Target, the pyrroloquinoline quinone biosynthesis protein PqqD from Calotrichaceae: MFNSMINHNCPRLVKGARLFWDDVRQQKFLLFPEGALVLNNTSWDILQLCDGRHTVTDIVGILSAEYSHPNIEPDVLKLLNKITERGFLYYDPSSI

Starting design, a 92-residue minibinder: SRARVEAYIEAVRELARERGIDPEEFDRAADDFRRAIRKAIDAGDRQLQRDQAGIFLFQALNFSDIDPPNFRETRREFAPLLRRLLRLLGLA

Here is the predicted structure of the unmutated complex.
């Protein structure tokens, strides 16, 4: 019966930050007015779900199933915290 | 235009040289940029042209280091610099 406030929170990319696939360089980017960050595949997949409509629990469940990997939660939380610290994510309450 | 693209590349080359960036690495990034910006120009996609110019500038100057102290300083300098250089491409 842990209070799931984090599990009810839905991460969202801030205005002006967007995901971009560069087919020439074969690289995945997070683009923003002040620069561009190269993303690995895991970060890309996590951030694609950061649309304010997926809770952290939803993201973990979707990617755990997709990767057939039972314990990706630490990687998801680490990435979300890192991107939030840099100012590219914020959290909306779940509408569930 | 090809002439504007090369003028942009040369302006970035001077900045990269001042920062001690390996010329061989720079030339590779510039070749990628030529291909990418040409596709964006052919598509008539001005936002993609701006995106490609920003990516090239960031890569060519090693602005991709996102360690917290360095990232904040780089971020403050990058946007004004990019806006200035985009005028060479007619995109600002």
């Amino acid at each position: 019966m842990f209070n799931s406030m984090i599990n009810h929170n839905c991460p969202r990319l801030v205005k002006g930050a967007r995901l971009f696939w560069d087919d020439v360089r074969q690289q995945k980017f997070l683009l923003f007015p002040e620069g561009a960050l190269v993303l690995n595949n895991t970060s890309w997949d996590i951030l694609q779900l950061c649309d304010g409509r997926h809770t952290v629990t939803d993201i973990v469940g979707i990617l755990s199933a997709e990767y057939s990997h039972p314990n990706i939660e630490p990687d998801v939380l680490k990435l979300l915290n890192k991107i939030t610290e840099r100012g590219f994510l914020y959290y909306d309450p779940s509408s569930i | 235009s090809r002439a504007r693209v090369e003028a942009y590349i040369e302006a970035v080359r001077e900045l990269a040289r001042e920062r001690g960036i390996d010329p061989e690495e720079f030339d590779r990034a510039a070749d990628d940029f030529r291909r990418a910006i040409r596709k964006a120009i052919d598509a008539g996609d001005r936002q993609l042209q701006r995106d490609q110019a920003g990516i090239f500038l960031f890569q060519a100057l090693n602005f991709s280091d996102i360690d917290p102290p360095n990232f904040r300083e780089t971020r403050r300098e990058f946007a004004p610099l990019l806006r200035r250089l985009l005028r060479l491409l007619g995109l600002a």

The site on PqqD was a hydrophobic surface of strands and loops (Phe20, Phe29, Leu31, Phe32, Ala36, Leu37, Phe88) with charged neighbours, including Arg18, Asp23, Arg25, Glu34 and Arg86. The binder met it with helices 2, 3 and 4 and the loop before helix 4. Each round modified the best design so far, called the baseline. All structures and outcomes here came from computational prediction, and none was measured.

Round 1, E25D+N62G+F78M, was computed to be favorable and became the baseline. In binder helix 4, Phe78 had rested against target Glu34 and Gly35, whereas Met78 only grazed Glu34. Binder Phe58 meanwhile traded target Ala36 for Phe32 and Glu34, perhaps using room the ring had left. The swaps at 25 (helix 2) and 62 (loop) had no stable target contact but may have contributed.

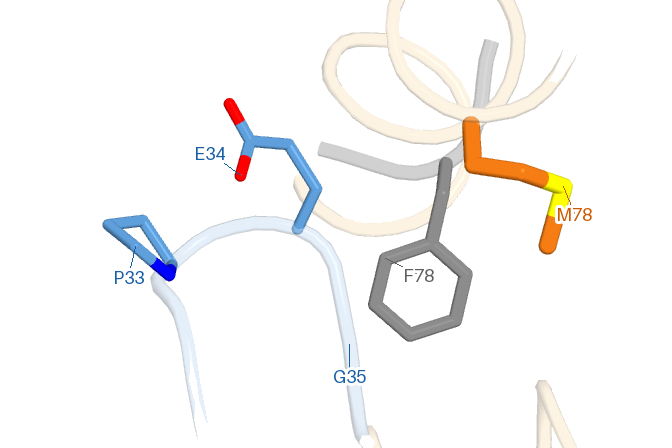
F78M beside target Pro33, Glu34 and Gly35, with the old side chain gray, the new one orange and target residues blue. Throughout, dashed lines are the polar contacts of just the one model drawn; the text goes by what most predictions agree on, which may be fewer bonds.

Round 2 tried A36F+A79V, and predicted affinity fell sharply. Binder Ala36 (helix 2) had sat against target Val24, and Ala79 (helix 4) against target Glu34. Larger side chains may not have fitted, but the complex could not be modelled reliably enough to tell.

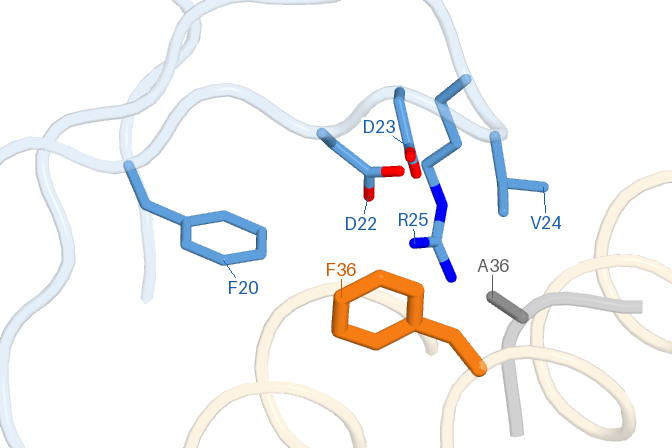
A36F with target Phe20, Asp23, Val24 and Arg25.

In round 3, D51Y+I66T+R75M was computed to be strongly unfavorable. Binder Asp51 (helix 3) and Arg75 (helix 4) gave up salt bridges to target Arg18 and Glu34, respectively, and loop position 66 lost its faint contacts. Tyr51 and Met75 both lay against target Phe32, but such packing apparently could not replace the charge pairs.

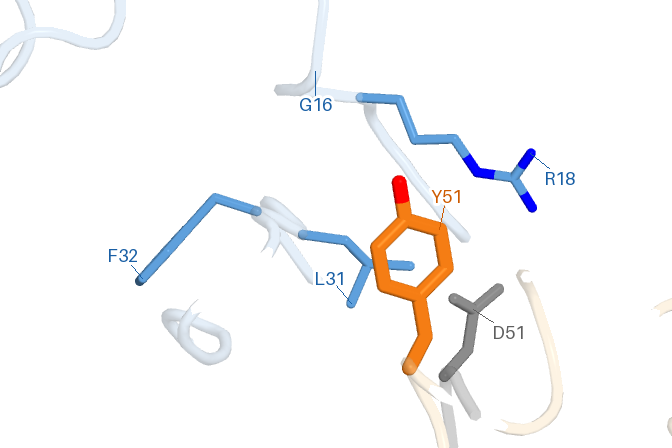
D51Y with target Arg18, Leu31 and Phe32.

R72E, in round 4, left predicted affinity about level and was not kept. Arg72 in binder helix 4 had hydrogen-bonded to the backbone of target Glu85, while Glu72 merely brushed target Arg86. That bond seemed to be worth little.

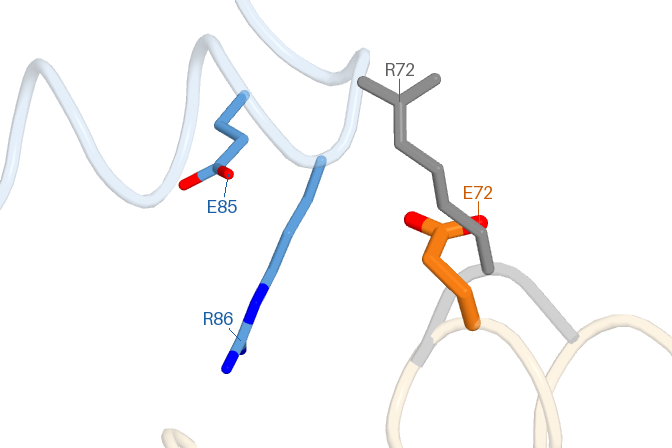
R72E near target Glu85 and Arg86.

With S64A+T74I in round 5, predicted affinity rose, and both swaps joined the baseline. The binder's loop residue Ser64 had only skimmed target Leu37 and Val38, but Ala64 formed a backbone-to-backbone hydrogen bond with Val38. Since that bond uses no side chain, alanine may have helped by favoring a suitable loop shape. Position 74 in helix 4 made no lasting target contact either way, though an indirect benefit remained possible.

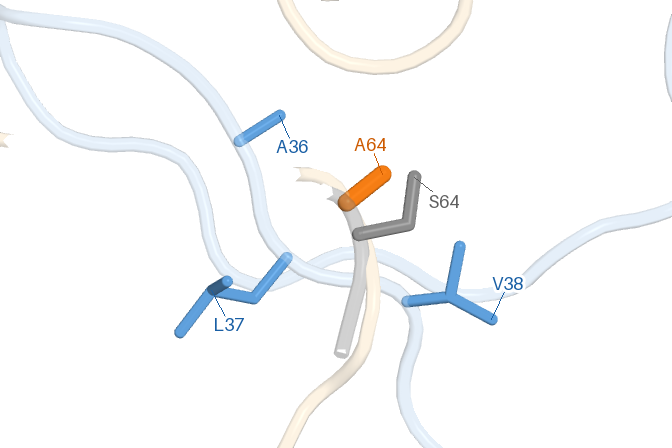
S64A alongside target Ala36, Leu37 and Val38.

Round 6, F71G+L82V, was computed to be roughly neutral, so the baseline stood. In binder helix 4, Phe71 had nestled among target Phe32, Leu37, Arg86 and Phe88, while glycine scarcely reached Arg86. Val82 kept leucine's contact with target Glu34. Losing the ring cost surprisingly little, possibly because binder Ile66 picked up target Ile83 and binder Arg72 bonded to the backbone of target Thr84.

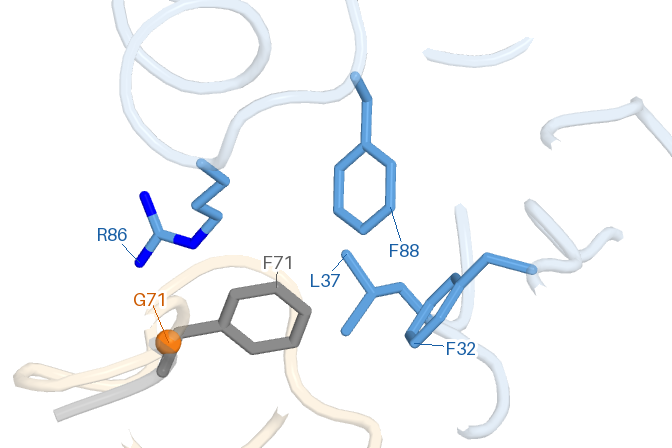
F71G among target Phe32, Leu37, Arg86 and Phe88.

Round 7 brought R35E+I55A, and predicted affinity fell. Ile55 in binder helix 3 had covered target Phe20, Arg25, Phe29, Leu31 and Ala36, and alanine kept only a trace of contact with Ala36. The unfilled hydrophobic patch was the likeliest cause. However, Glu35 in helix 2 also settled against target Val24, and binder Lys39 lost its salt bridge to target Asp23.

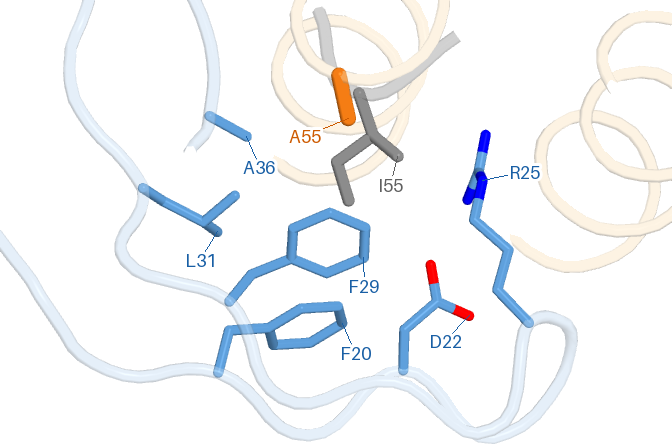
I55A facing target Phe20, Arg25, Phe29, Leu31 and Ala36.

For R35S+I55M+R72K in round 8, predicted affinity fell steeply. Binder Met55 retained most of isoleucine's partners but missed target Phe20, and binder Gln59 let go of target Gln27 and Phe29. A flexible, unbranched chain may have seated helix 3 less well. The other swaps clouded that reading: Ser35 leaned on target Val24, and Lys72 lacked the bond to target Glu85.

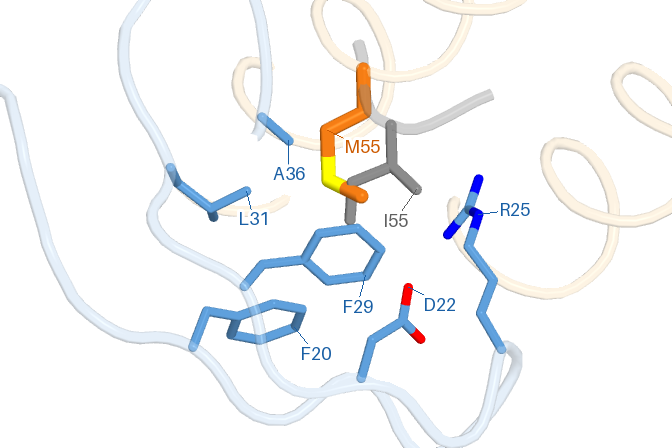
I55M facing target Phe20, Arg25, Phe29, Leu31 and Ala36.

Round 9, Q52M+F58G, was computed to be very unfavorable. In binder helix 3, position 52 exchanged a hydrogen bond to target Arg25 for packing against Phe20, while position 58 lost its hold on target Phe32, Glu34 and Gly35. Either loss could have mattered, and glycine may also have loosened the helix.

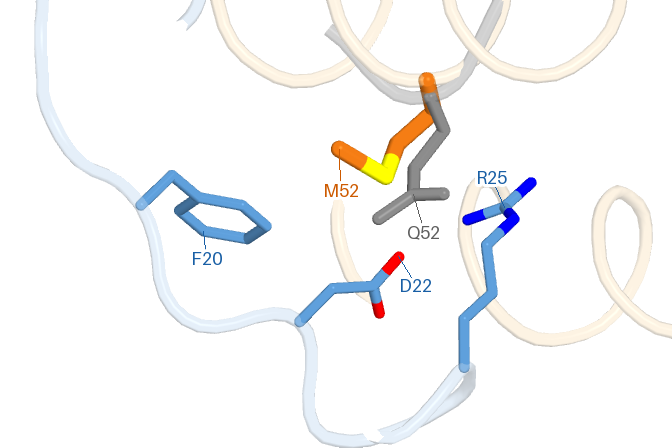
Q52M with target Phe20, Asp22 and Arg25.

Round 10 combined F33L+A36M+A64V, and predicted affinity fell a long way. The swapped residues kept their respective contacts with target Arg25, Val24 and Val38, so the contacts offered little explanation. As in round 2, enlarging binder Ala36 was a suspect.

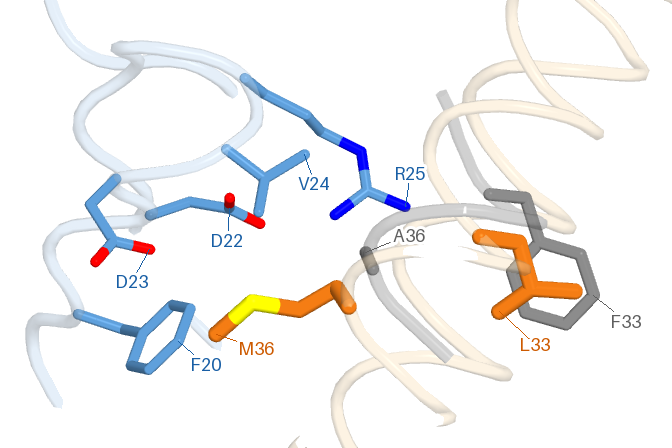
A36M and F33L near target Asp23, Val24 and Arg25.

R72Q+R75P, in round 11, was computed to be highly unfavorable. Neither new residue held on to the target, and binder Arg75's salt bridge to target Glu34 and contact with Phe88 vanished. Given the tolerance of position 72 in round 4, proline was the likelier culprit, removing a charge and probably distorting helix 4.

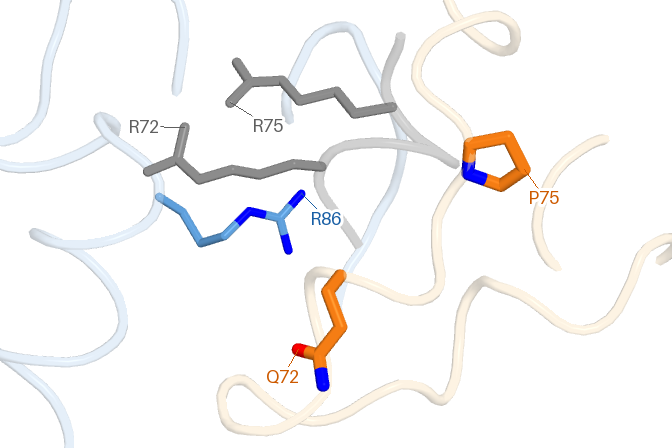
R75P and R72Q near target Arg86, with the old binder overlaid on the new pose.

Round 12 tested Q52F+A64E+R75W, and predicted affinity fell heavily. No dependable binding arrangement emerged, leaving the new contacts unknown. The aromatics displaced the binder's polar partners for target Arg25 and Glu34, and glutamate put a charge where the loop had met target Val38. Any of these could have hurt.

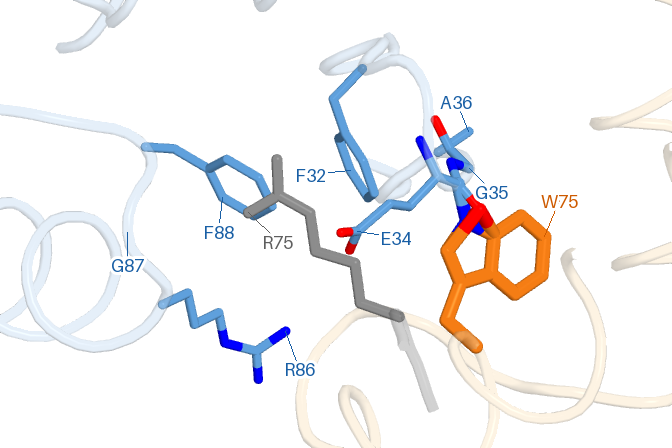
R75W with target Phe32, Glu34, Arg86 and Phe88.

In round 13, I55Q+L82Y was computed to be markedly unfavorable. Binder Gln55 hydrogen-bonded to target Arg25 but abandoned Phe20 and Leu31, and binder Gln59 again lost target Gln27 and Phe29. Binder Tyr82 added a bond to the backbone of target Pro33. The new bonds apparently did not pay for placing an amide on a hydrophobic patch.

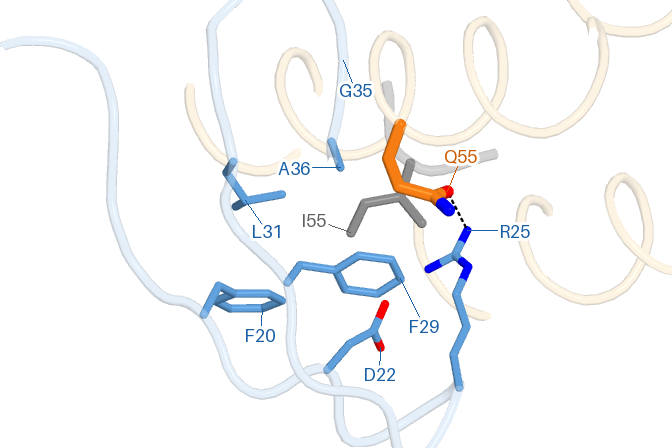
I55Q facing target Phe20, Arg25, Phe29 and Leu31.

With D51N+F58N+Q59E in round 14, predicted affinity fell far below the baseline. Along binder helix 3, neutral Asn51 kept target Leu31 but lost the Arg18 salt bridge, and Asn58 made none of the former ring's contacts. Binder Glu59 formed a salt bridge with target Arg25 while giving up Gln27 and Phe29. The added charge pair seemed insufficient to offset those losses.

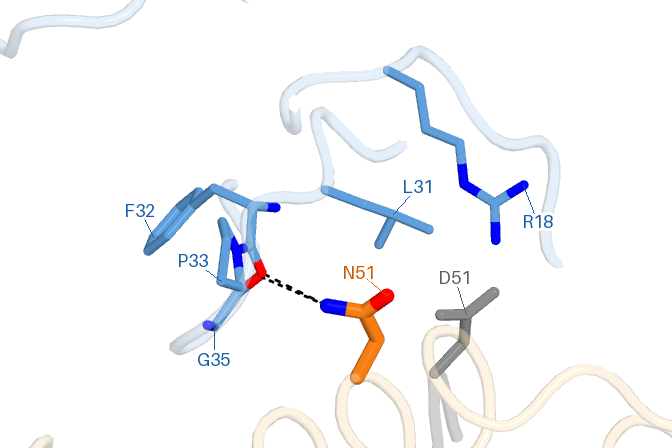
D51N beside target Arg18, Leu31 and Phe32.

Round 15, R72V, barely moved predicted affinity and was set aside. Binder Val72 could not make the side-chain hydrogen bond to target Glu85, further evidence that it was dispensable.

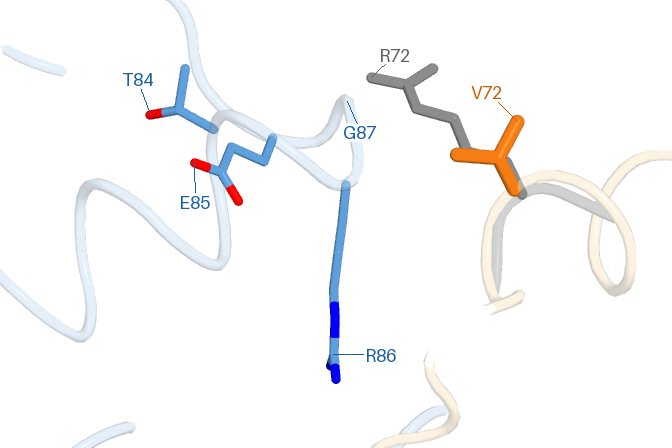
R72V near target Thr84, Glu85 and Arg86.

P68I, in round 16, was computed to be favorable and entered the baseline. In the binder's loop, Pro68 had lain against target Leu37, whereas Ile68 only glanced off Arg86. Its neighbour Ile66, however, gained packing against target Lys82 and Ile83 and a backbone hydrogen bond to Arg86, while binder Asp67 lost its salt bridge to that arginine. Removing proline's constraint plausibly let the loop settle closer to the target's helix.

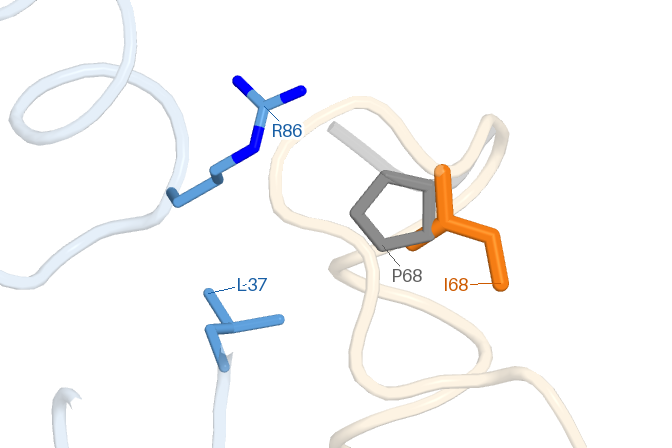
P68I with target Leu37 and Arg86.

Round 17 introduced K39V+F56L, and predicted affinity fell sharply. Val39 in binder helix 2 could not pair with target Asp23, and position 56 in helix 3 lost its light touch on target Arg25. The binder shifted, with its Ile55 leaving target Phe20, Arg25 and Phe29. The salt bridge may have anchored the pose, or Phe56 may have braced the binder's fold.

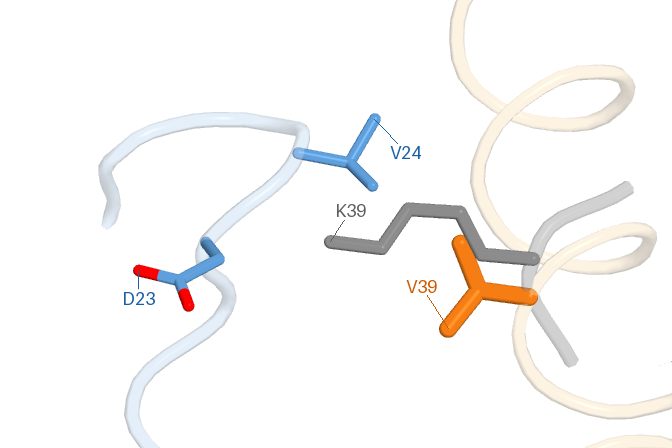
K39V beside target Asp23 and Val24.

The best design overall came from round 16 and carried E25D+N62G+S64A+P68I+T74I+F78M. Its interface was confidently modelled, with predicted affinity far above the start.

Final sequence: SRARVEAYIEAVRELARERGIDPEDFDRAADDFRRAIRKAIDAGDRQLQRDQAGIFLFQALGFADIDIPNFREIRREMAPLLRRLLRLLGLA

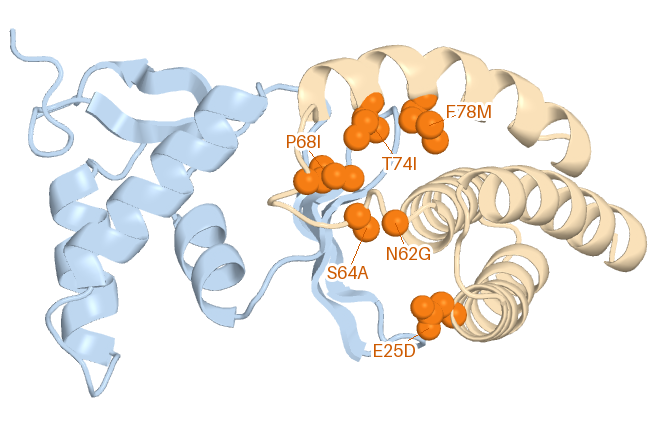
The final complex, with the target pale blue, the binder pale orange and side chains that differ from the start as orange spheres.

For this target, the predictions favored a hydrophobic centre on binder helix 3: branched Ile55 against target Phe20, Phe29 and Leu31, and aromatic Phe58 against target Phe32, Glu34 and Gly35. Around it they favored matched charges, with binder Lys39, Asp51 and Arg75 opposite target Asp23, Arg18 and Glu34, plus binder glutamines at 52 and 59 bonding to target Arg25. In the binder's loop they preferred a small residue at 64 and isoleucine over proline at 68, alongside backbone bonds to target Val38 and Arg86. Binder position 72 was permissive, and Phe71 seemed less important than its contacts suggested.

The predictions argued against adding bulk at binder position 36, replacing Ile55 or Phe58, removing those three charges, or putting proline at 75. Most of those swaps came in groups, so their individual costs remained inferences.